# Side-chain requirements of a nanobody against a lipoyl-binding domain

An exposed β-strand offers a binder backbone hydrogen bonds, but any partner that takes them must also accommodate the surrounding side chains. At this site on a lipoyl-binding domain-containing protein from Actinomycetota, acidic and hydrophobic residues alternate along the strand, and a neighbouring loop carries both positive and negative charge. A nanobody (VHH) must therefore cover nonpolar surface without leaving nearby charges deprived of water or a partner.

Target sequence: MTEVRLPKPGDAITEAEVTEFFVDNGASVSEGDRLYSIATDKAEMDIEAPSSGTVSWKVEEGGTYQVGTAVAVIS

Starting nanobody: EVQLVESGGGLVQPGRSLTLSCAASGFIEDFKQVGWYRQAPGKQRELVAAIEGYMTMYADSVKGRFTISRDNAKNSIYLQMNSLRPEDTALYYCAAEPRDSEGDFYWGQGTQVTVSS

Backbone model:
């Protein structure tokens, strides 16, 4: 079981918008698959899955969250 | 004190590839995040790619073309840059965030990448 936390998207940045989920809740992913995207005032970043497994989203698409927020669990 | 030294920059033609390297004086697995930033003339420094824990992230402008990796045994971080475009011209910095300080990054001196025909 792997907890996916919102990463720091740049120096001095403490929050980001989760703009898009690339996989549905409950979908299977492989390590390295595009998992979700985040946006800041500087850039948009794609986040890759850190492990293989089934994705359970813990936040909503379109929400803005602090760095370190658990956005998903992969089990 | 941690030092980061970049290498591998240069002048290349569009469509070509370069590999950037960053040698760290500290153990890179002890950092919260390691990554590559770039700054083009007249622009602000932007994140290109980073590894945080087990997660990898890429700027939208480089996805599918650039790959970040790390080699803990060599205490090094790499950026493979493929299909280079003139827009990728910038000073590329290696950066590392310590686990015990948010927002206090260590920075290298930068290595210049110039993509021009």

All structures and effects on binding described here are computed predictions, and none is an experimental measurement. Residues are numbered sequentially along each chain, without an antibody numbering scheme.

In the starting model, binder residues Thr56, Tyr58 and Asp60, in and just beyond CDR2, pair their backbones with target Glu48, Asp46 and Glu44. The target loop from Pro7 to Asp11 meets the framework and all three CDRs. Each candidate is compared with the current lead, initially this starting design.

## 1. Y58W and G103E

Besides its backbone bond, binder Tyr58 rests against target Glu48, while Gly103 in CDR3 only grazes target Lys8. With tryptophan and glutamate in their places, the candidate ranks worse. No reliable binding pose emerges, and the effect of the larger ring cannot be separated from that of the added charge.

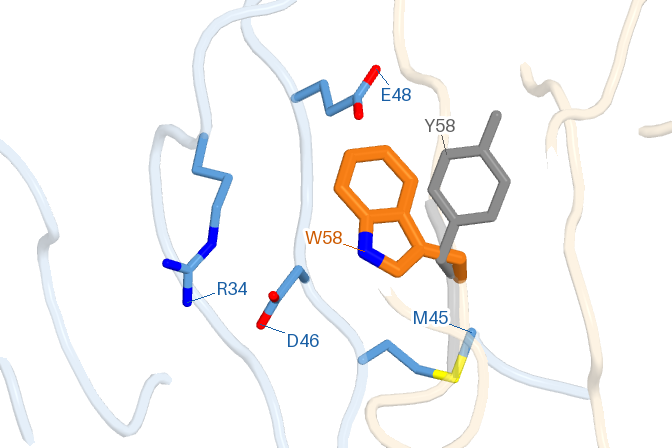
Y58W overlaid on the lead's pose, with the old side chain in gray, the new one in orange, and target Arg34, Met45, Asp46 and Glu48 in blue. Only one of the repeated predictions is pictured each time, with dashes for its possible hydrogen bonds; the text goes by what most predictions agree on, which may be fewer bonds.

## 2. Y58F

This mutation removes only the hydroxyl from the binder ring that lies on target Glu48. It ranks worse, and the nanobody's placement becomes uncertain. The hydroxyl may suit these acidic surroundings, although the lead shows no specific bond that would explain the loss.

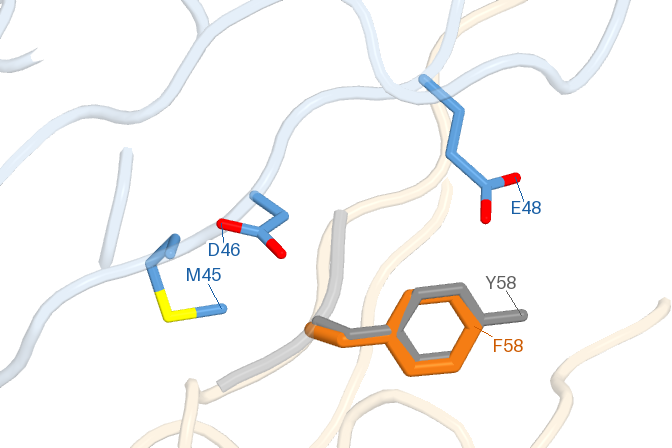
Y58F overlaid on the lead's pose, beside target Met45, Asp46 and Glu48.

## 3. Y54V and M57Y

In CDR2, Tyr54 contacts target Pro50, and Met57 lies among target Pro7, Met45 and Ile47. Replacing them with valine and tyrosine gives a worse rank and no dependable complex. A rigid ring may fit the hydrophobic patch less well than flexible methionine, or valine may fall short of the proline.

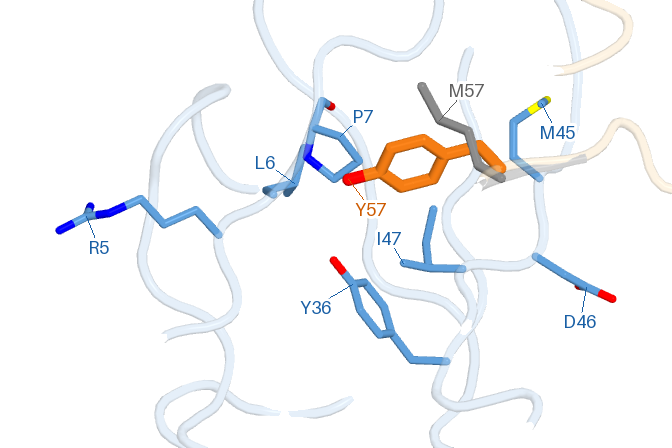
M57Y superimposed on the lead's pose, among target residues including Pro7, Met45 and Ile47.

## 4. M55F

Binder Met55, which touches target Ile47 and Pro50, becomes phenylalanine. The candidate ranks worse and cannot be placed with confidence. Since both side chains are hydrophobic, shape or flexibility is the likelier cause.

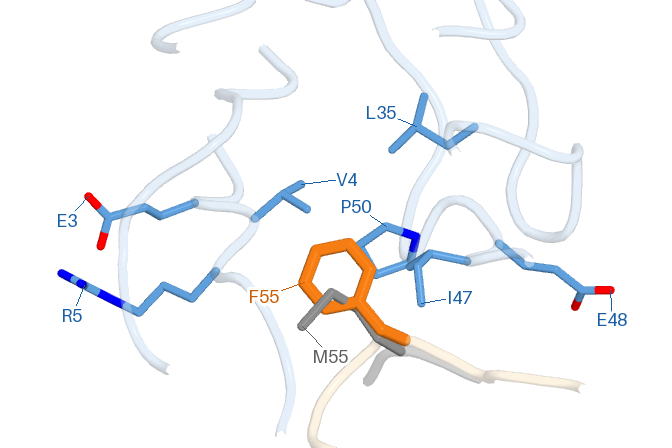
M55F overlaid on the lead's pose, near target residues including Ile47, Glu48 and Pro50.

## 5. E52Y

Tyrosine replaces Glu52 of CDR2, which lies against target Pro7 and hydrogen-bonds to the backbone of target Lys8. The result ranks worse. Its contacts are uncertain, but a bulky ring may be hard to accommodate so near the target loop.

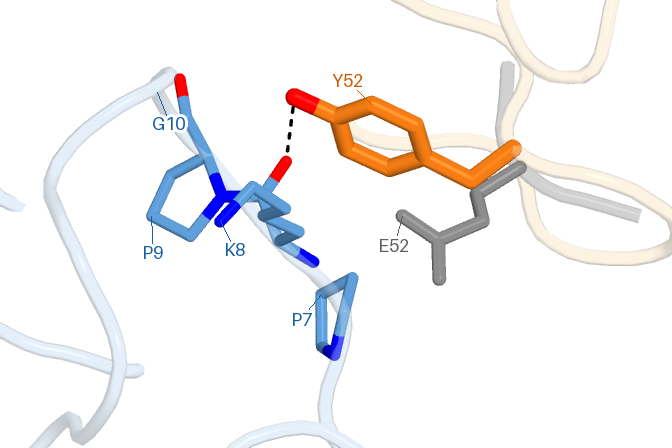
E52Y beside target Pro7, Lys8, Pro9 and Gly10.

## 6. M57T and Y58S

Binder Met57 and Tyr58 together cover target Pro7, Met45, Ile47 and Glu48. Shortened to threonine and serine, they yield a candidate that ranks worse and lacks a well-defined pose. Backbone pairing remains chemically possible, which suggests that it needs side-chain support from one or both positions.

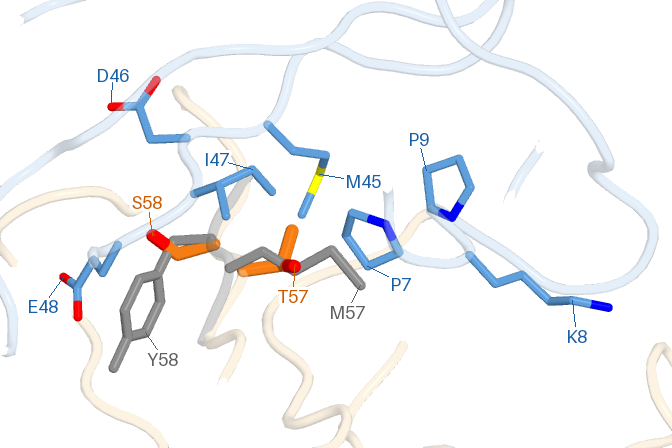
M57T and Y58S superimposed on the lead's pose, with target Pro7 to Pro9 and Met45 to Glu48.

## 7. Q33E

Gln33 in CDR1 hydrogen-bonds to the backbone of target Lys8. Glutamate, nearly identical in shape, ranks worse here, with no trustworthy arrangement predicted. A plausible reason is that an amide can donate a hydrogen bond to a backbone carbonyl, whereas a carboxylate cannot.

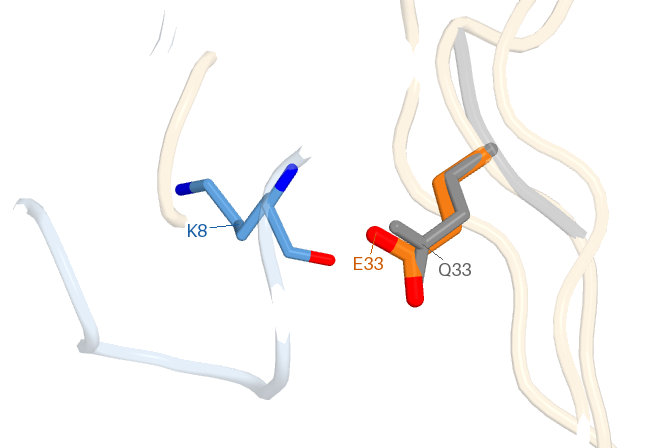
Q33E overlaid on the lead's pose, next to target Lys8.

## 8. Y58V and A59Y

Valine replaces binder Tyr58, the partner of target Asp46 and Glu48, and tyrosine replaces Ala59, which lightly brushes target Glu44 and Met45. The pair ranks worse and leaves the binding geometry unresolved. Lost packing at one position or crowding at the next could be responsible.

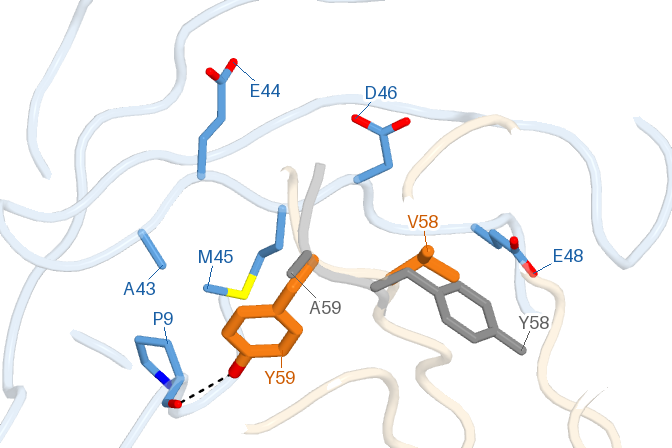
Y58V and A59Y with target Pro9, Ala43 to Asp46, and Glu48.

## 9. A59H and F105P

Binder Ala59, at the margin of target Glu44 and Met45, becomes histidine, while CDR3 Phe105, which lies on target Lys8 and Asp11, becomes proline. This candidate ranks better and becomes the current lead.

His59 now rests on target Met45, whereas Pro105 scarcely reaches target Asp11. Binder Tyr37 gains packing against target Asp11, binder Leu47 reaches target Gly10, and binder Met55 exchanges target Pro50 for Pro7. Fuller coverage of Met45 or a resettling against the loop may explain the gain, but this comparison cannot assign it to either mutation.

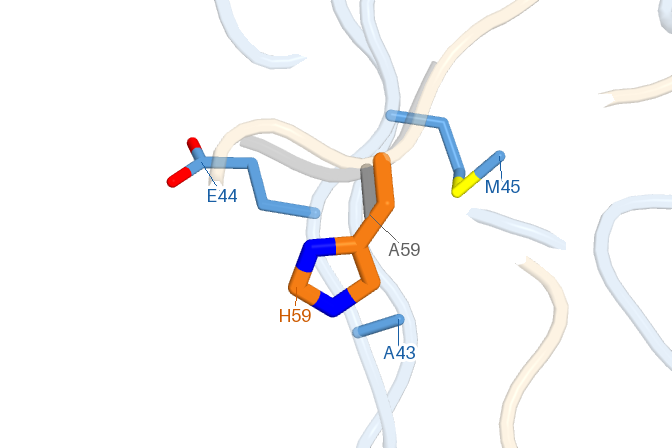
A59H beside target Ala43, Glu44 and Met45.

## 10. T56H and H59E

Binder Thr56, paired through its backbone with target Glu48, becomes histidine, and binder His59, on target Met45, becomes glutamate. The combination ranks far worse, without a credible pose. An added carboxylate near the acidic strand may be repelled, though a cost from His56 cannot be excluded.

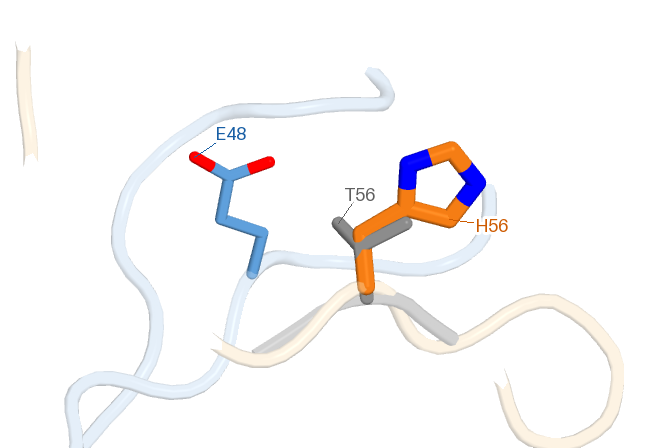
T56H overlaid on the lead's pose, opposite target Glu48.

## 11. Y58P

Proline replaces binder Tyr58, whose backbone bonds to target Asp46 and whose ring covers target Glu48. The rank is far worse, and the complex is poorly defined. Proline has no amide hydrogen and restricts the backbone, so it probably disrupts strand pairing as well as removing the aromatic ring.

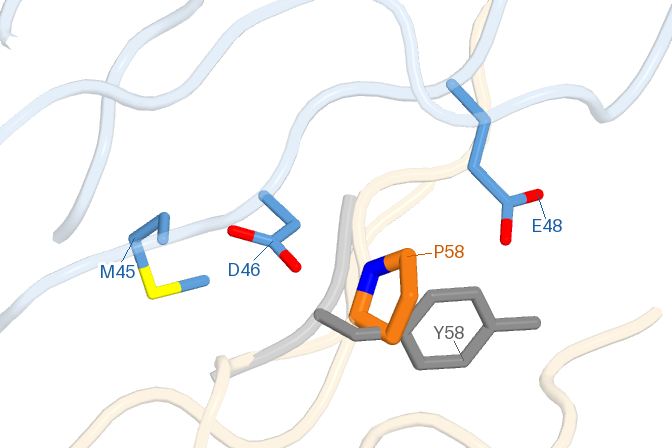
Y58P superimposed on the lead's pose, with target Met45, Asp46 and Glu48.

## 12. Y58M

Here flexible methionine takes the place of binder Tyr58 against target Glu48. The candidate ranks worse and has no reliable placement. Methionine permits ordinary backbone bonding, so the cost probably reflects the loss of tyrosine's flat, polar-tipped side chain.

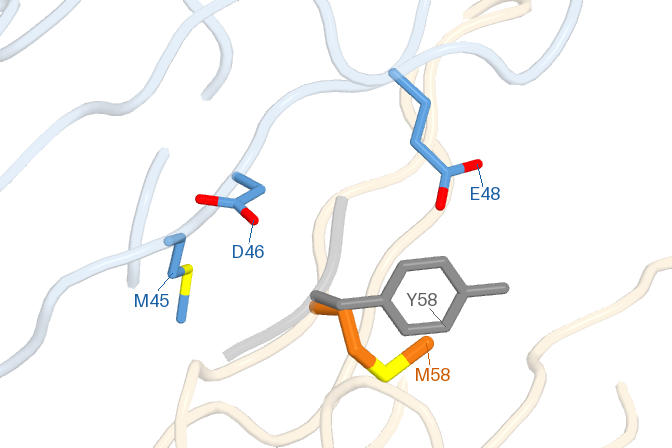
Y58M near target Met45, Asp46 and Glu48.

## 13. H59Y

Binder His59, in contact with target Met45, is exchanged for tyrosine. This single mutation ranks far worse. No contacts can be assigned with confidence, but a space that admits histidine may be too small for the longer side chain, consistent with candidate 8.

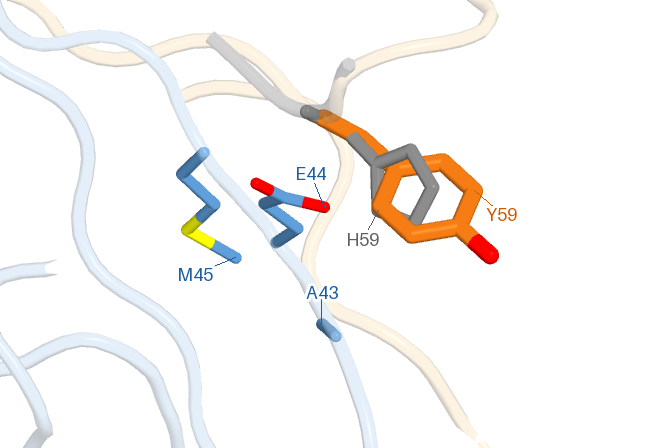
H59Y alongside target Ala43, Glu44 and Met45.

## 14. E97D

Glu97 in CDR3 lies against target Lys8 and forms a salt bridge with it. Aspartate, one methylene shorter, ranks better and is carried into the current lead. It makes the same contacts, so these do not explain the gain; a shorter side chain may simply give up less freedom in holding the lysine.

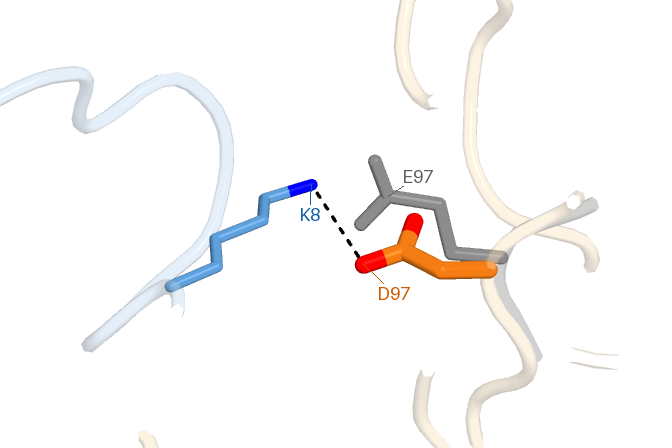
E97D with target Lys8.

## 15. T56K

In the current lead, binder Thr56 holds target Glu48 through backbone pairing and an additional hydrogen bond. With lysine here, the candidate ranks better and takes over as lead.

Only the backbone bond persists, and binder Glu52 also loses its hydrogen bond to target Lys8. No new salt bridge appears, so the benefit may come from longer-range attraction between the added positive charge and the acidic strand.

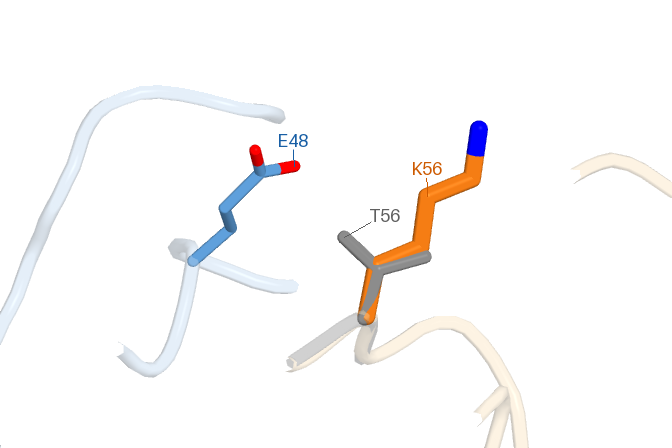
T56K opposite target Glu48.

## 16. D97I

Isoleucine replaces binder Asp97, the salt-bridge partner of target Lys8. The mutation ranks worse. Ile97 still touches the lysine but cannot pair with its charge, which suggests that nonpolar contact is an inadequate substitute for the carboxylate.

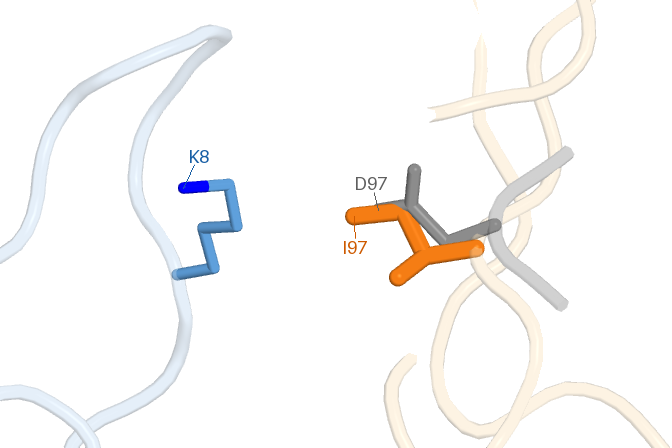
D97I next to target Lys8.

## 17. H59A

Binder His59, resting on target Met45, returns to the starting alanine. The reversion ranks worse, and Ala59 makes only marginal contact with target Glu44 and Met45. Because Pro105 is retained, this comparison isolates a contribution from histidine, probably through packing that alanine is too small to supply.

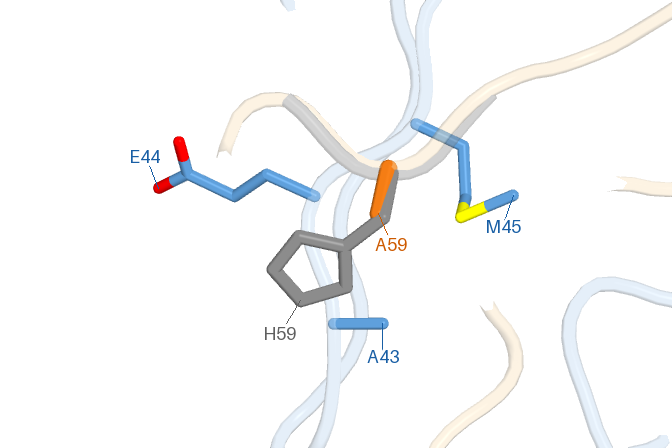
H59A near target Ala43, Glu44 and Met45.

## 18. Y58K

Lysine replaces binder Tyr58 opposite target Asp46 and Glu48. The candidate ranks worse, even though Lys58 keeps the backbone bond and forms a salt bridge with Glu48.

Elsewhere, binder Glu52 regains its bond to target Lys8 and binder Lys56 settles against Glu48, while binder Lys63 loses its packing on Asp46. Together with the other mutations at position 58, this suggests that tyrosine's ring and hydroxyl jointly offer more than an ion pair does.

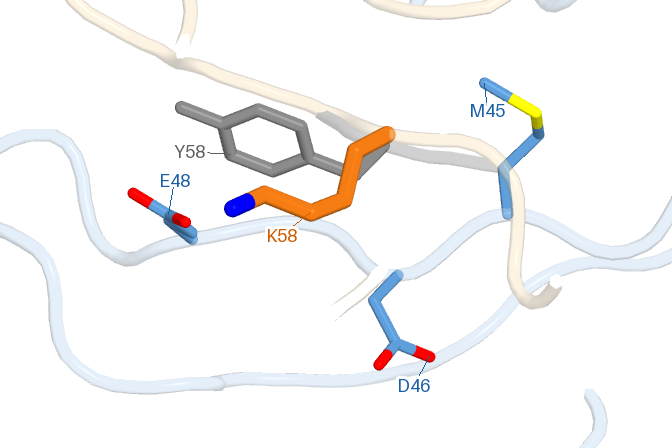
Y58K with target Met45, Asp46 and Glu48.

## 19. Y54F

Binder Tyr54, which lies on target Pro50, loses its hydroxyl. The candidate ranks about the same, and the current lead is kept. Phe54 preserves the proline contact, so the ring appears sufficient here, unlike at position 58.

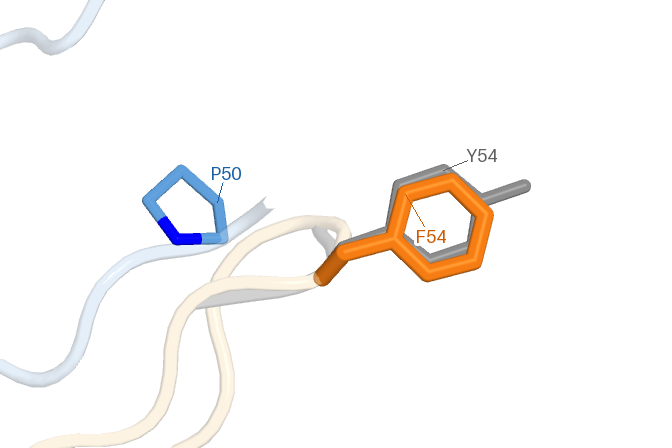
Y54F beside target Pro50.

## The preferred design and the demands of the site

The best design overall is candidate 15, which carries T56K, A59H, E97D and F105P. It ranks far better than the start, and its interface is predicted with confidence.

Final sequence: EVQLVESGGGLVQPGRSLTLSCAASGFIEDFKQVGWYRQAPGKQRELVAAIEGYMKMYHDSVKGRFTISRDNAKNSIYLQMNSLRPEDTALYYCAADPRDSEGDPYWGQGTQVTVSS

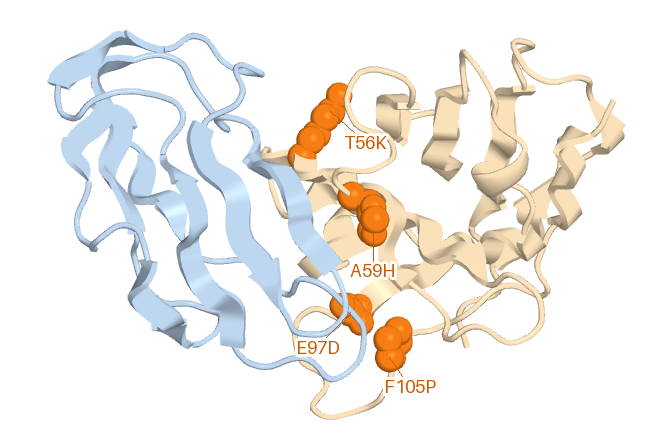
The whole final complex, with the target in pale blue, the binder in pale orange and the side chains that differ from the start as orange spheres.

The predictions favor a binder that pairs the backbone of positions 56, 58 and 60 with the target strand and supports it with well-fitted side chains: lysine at 56, tyrosine at 58 and histidine at 59. Methionines at 55 and 57 cover the hydrophobic patch, and either tyrosine or phenylalanine serves at 54. Against the target loop, the preferred binder has an amide at 33, glutamate at 52 and a short acid at 97 for target Lys8. Framework Tyr37, Leu47, Lys63 and Trp107 complete the modelled interface but are untested, and the separate value of Pro105 is unknown.

The same predictions argue most strongly against proline at 58 and tyrosine at 59. They also disfavor aromatic bulk at 52 or 55, an acid at 33 and a nonpolar replacement at 97. Complementary charge appears useful where it leaves packing intact, but is disfavored when it costs the binder Tyr58.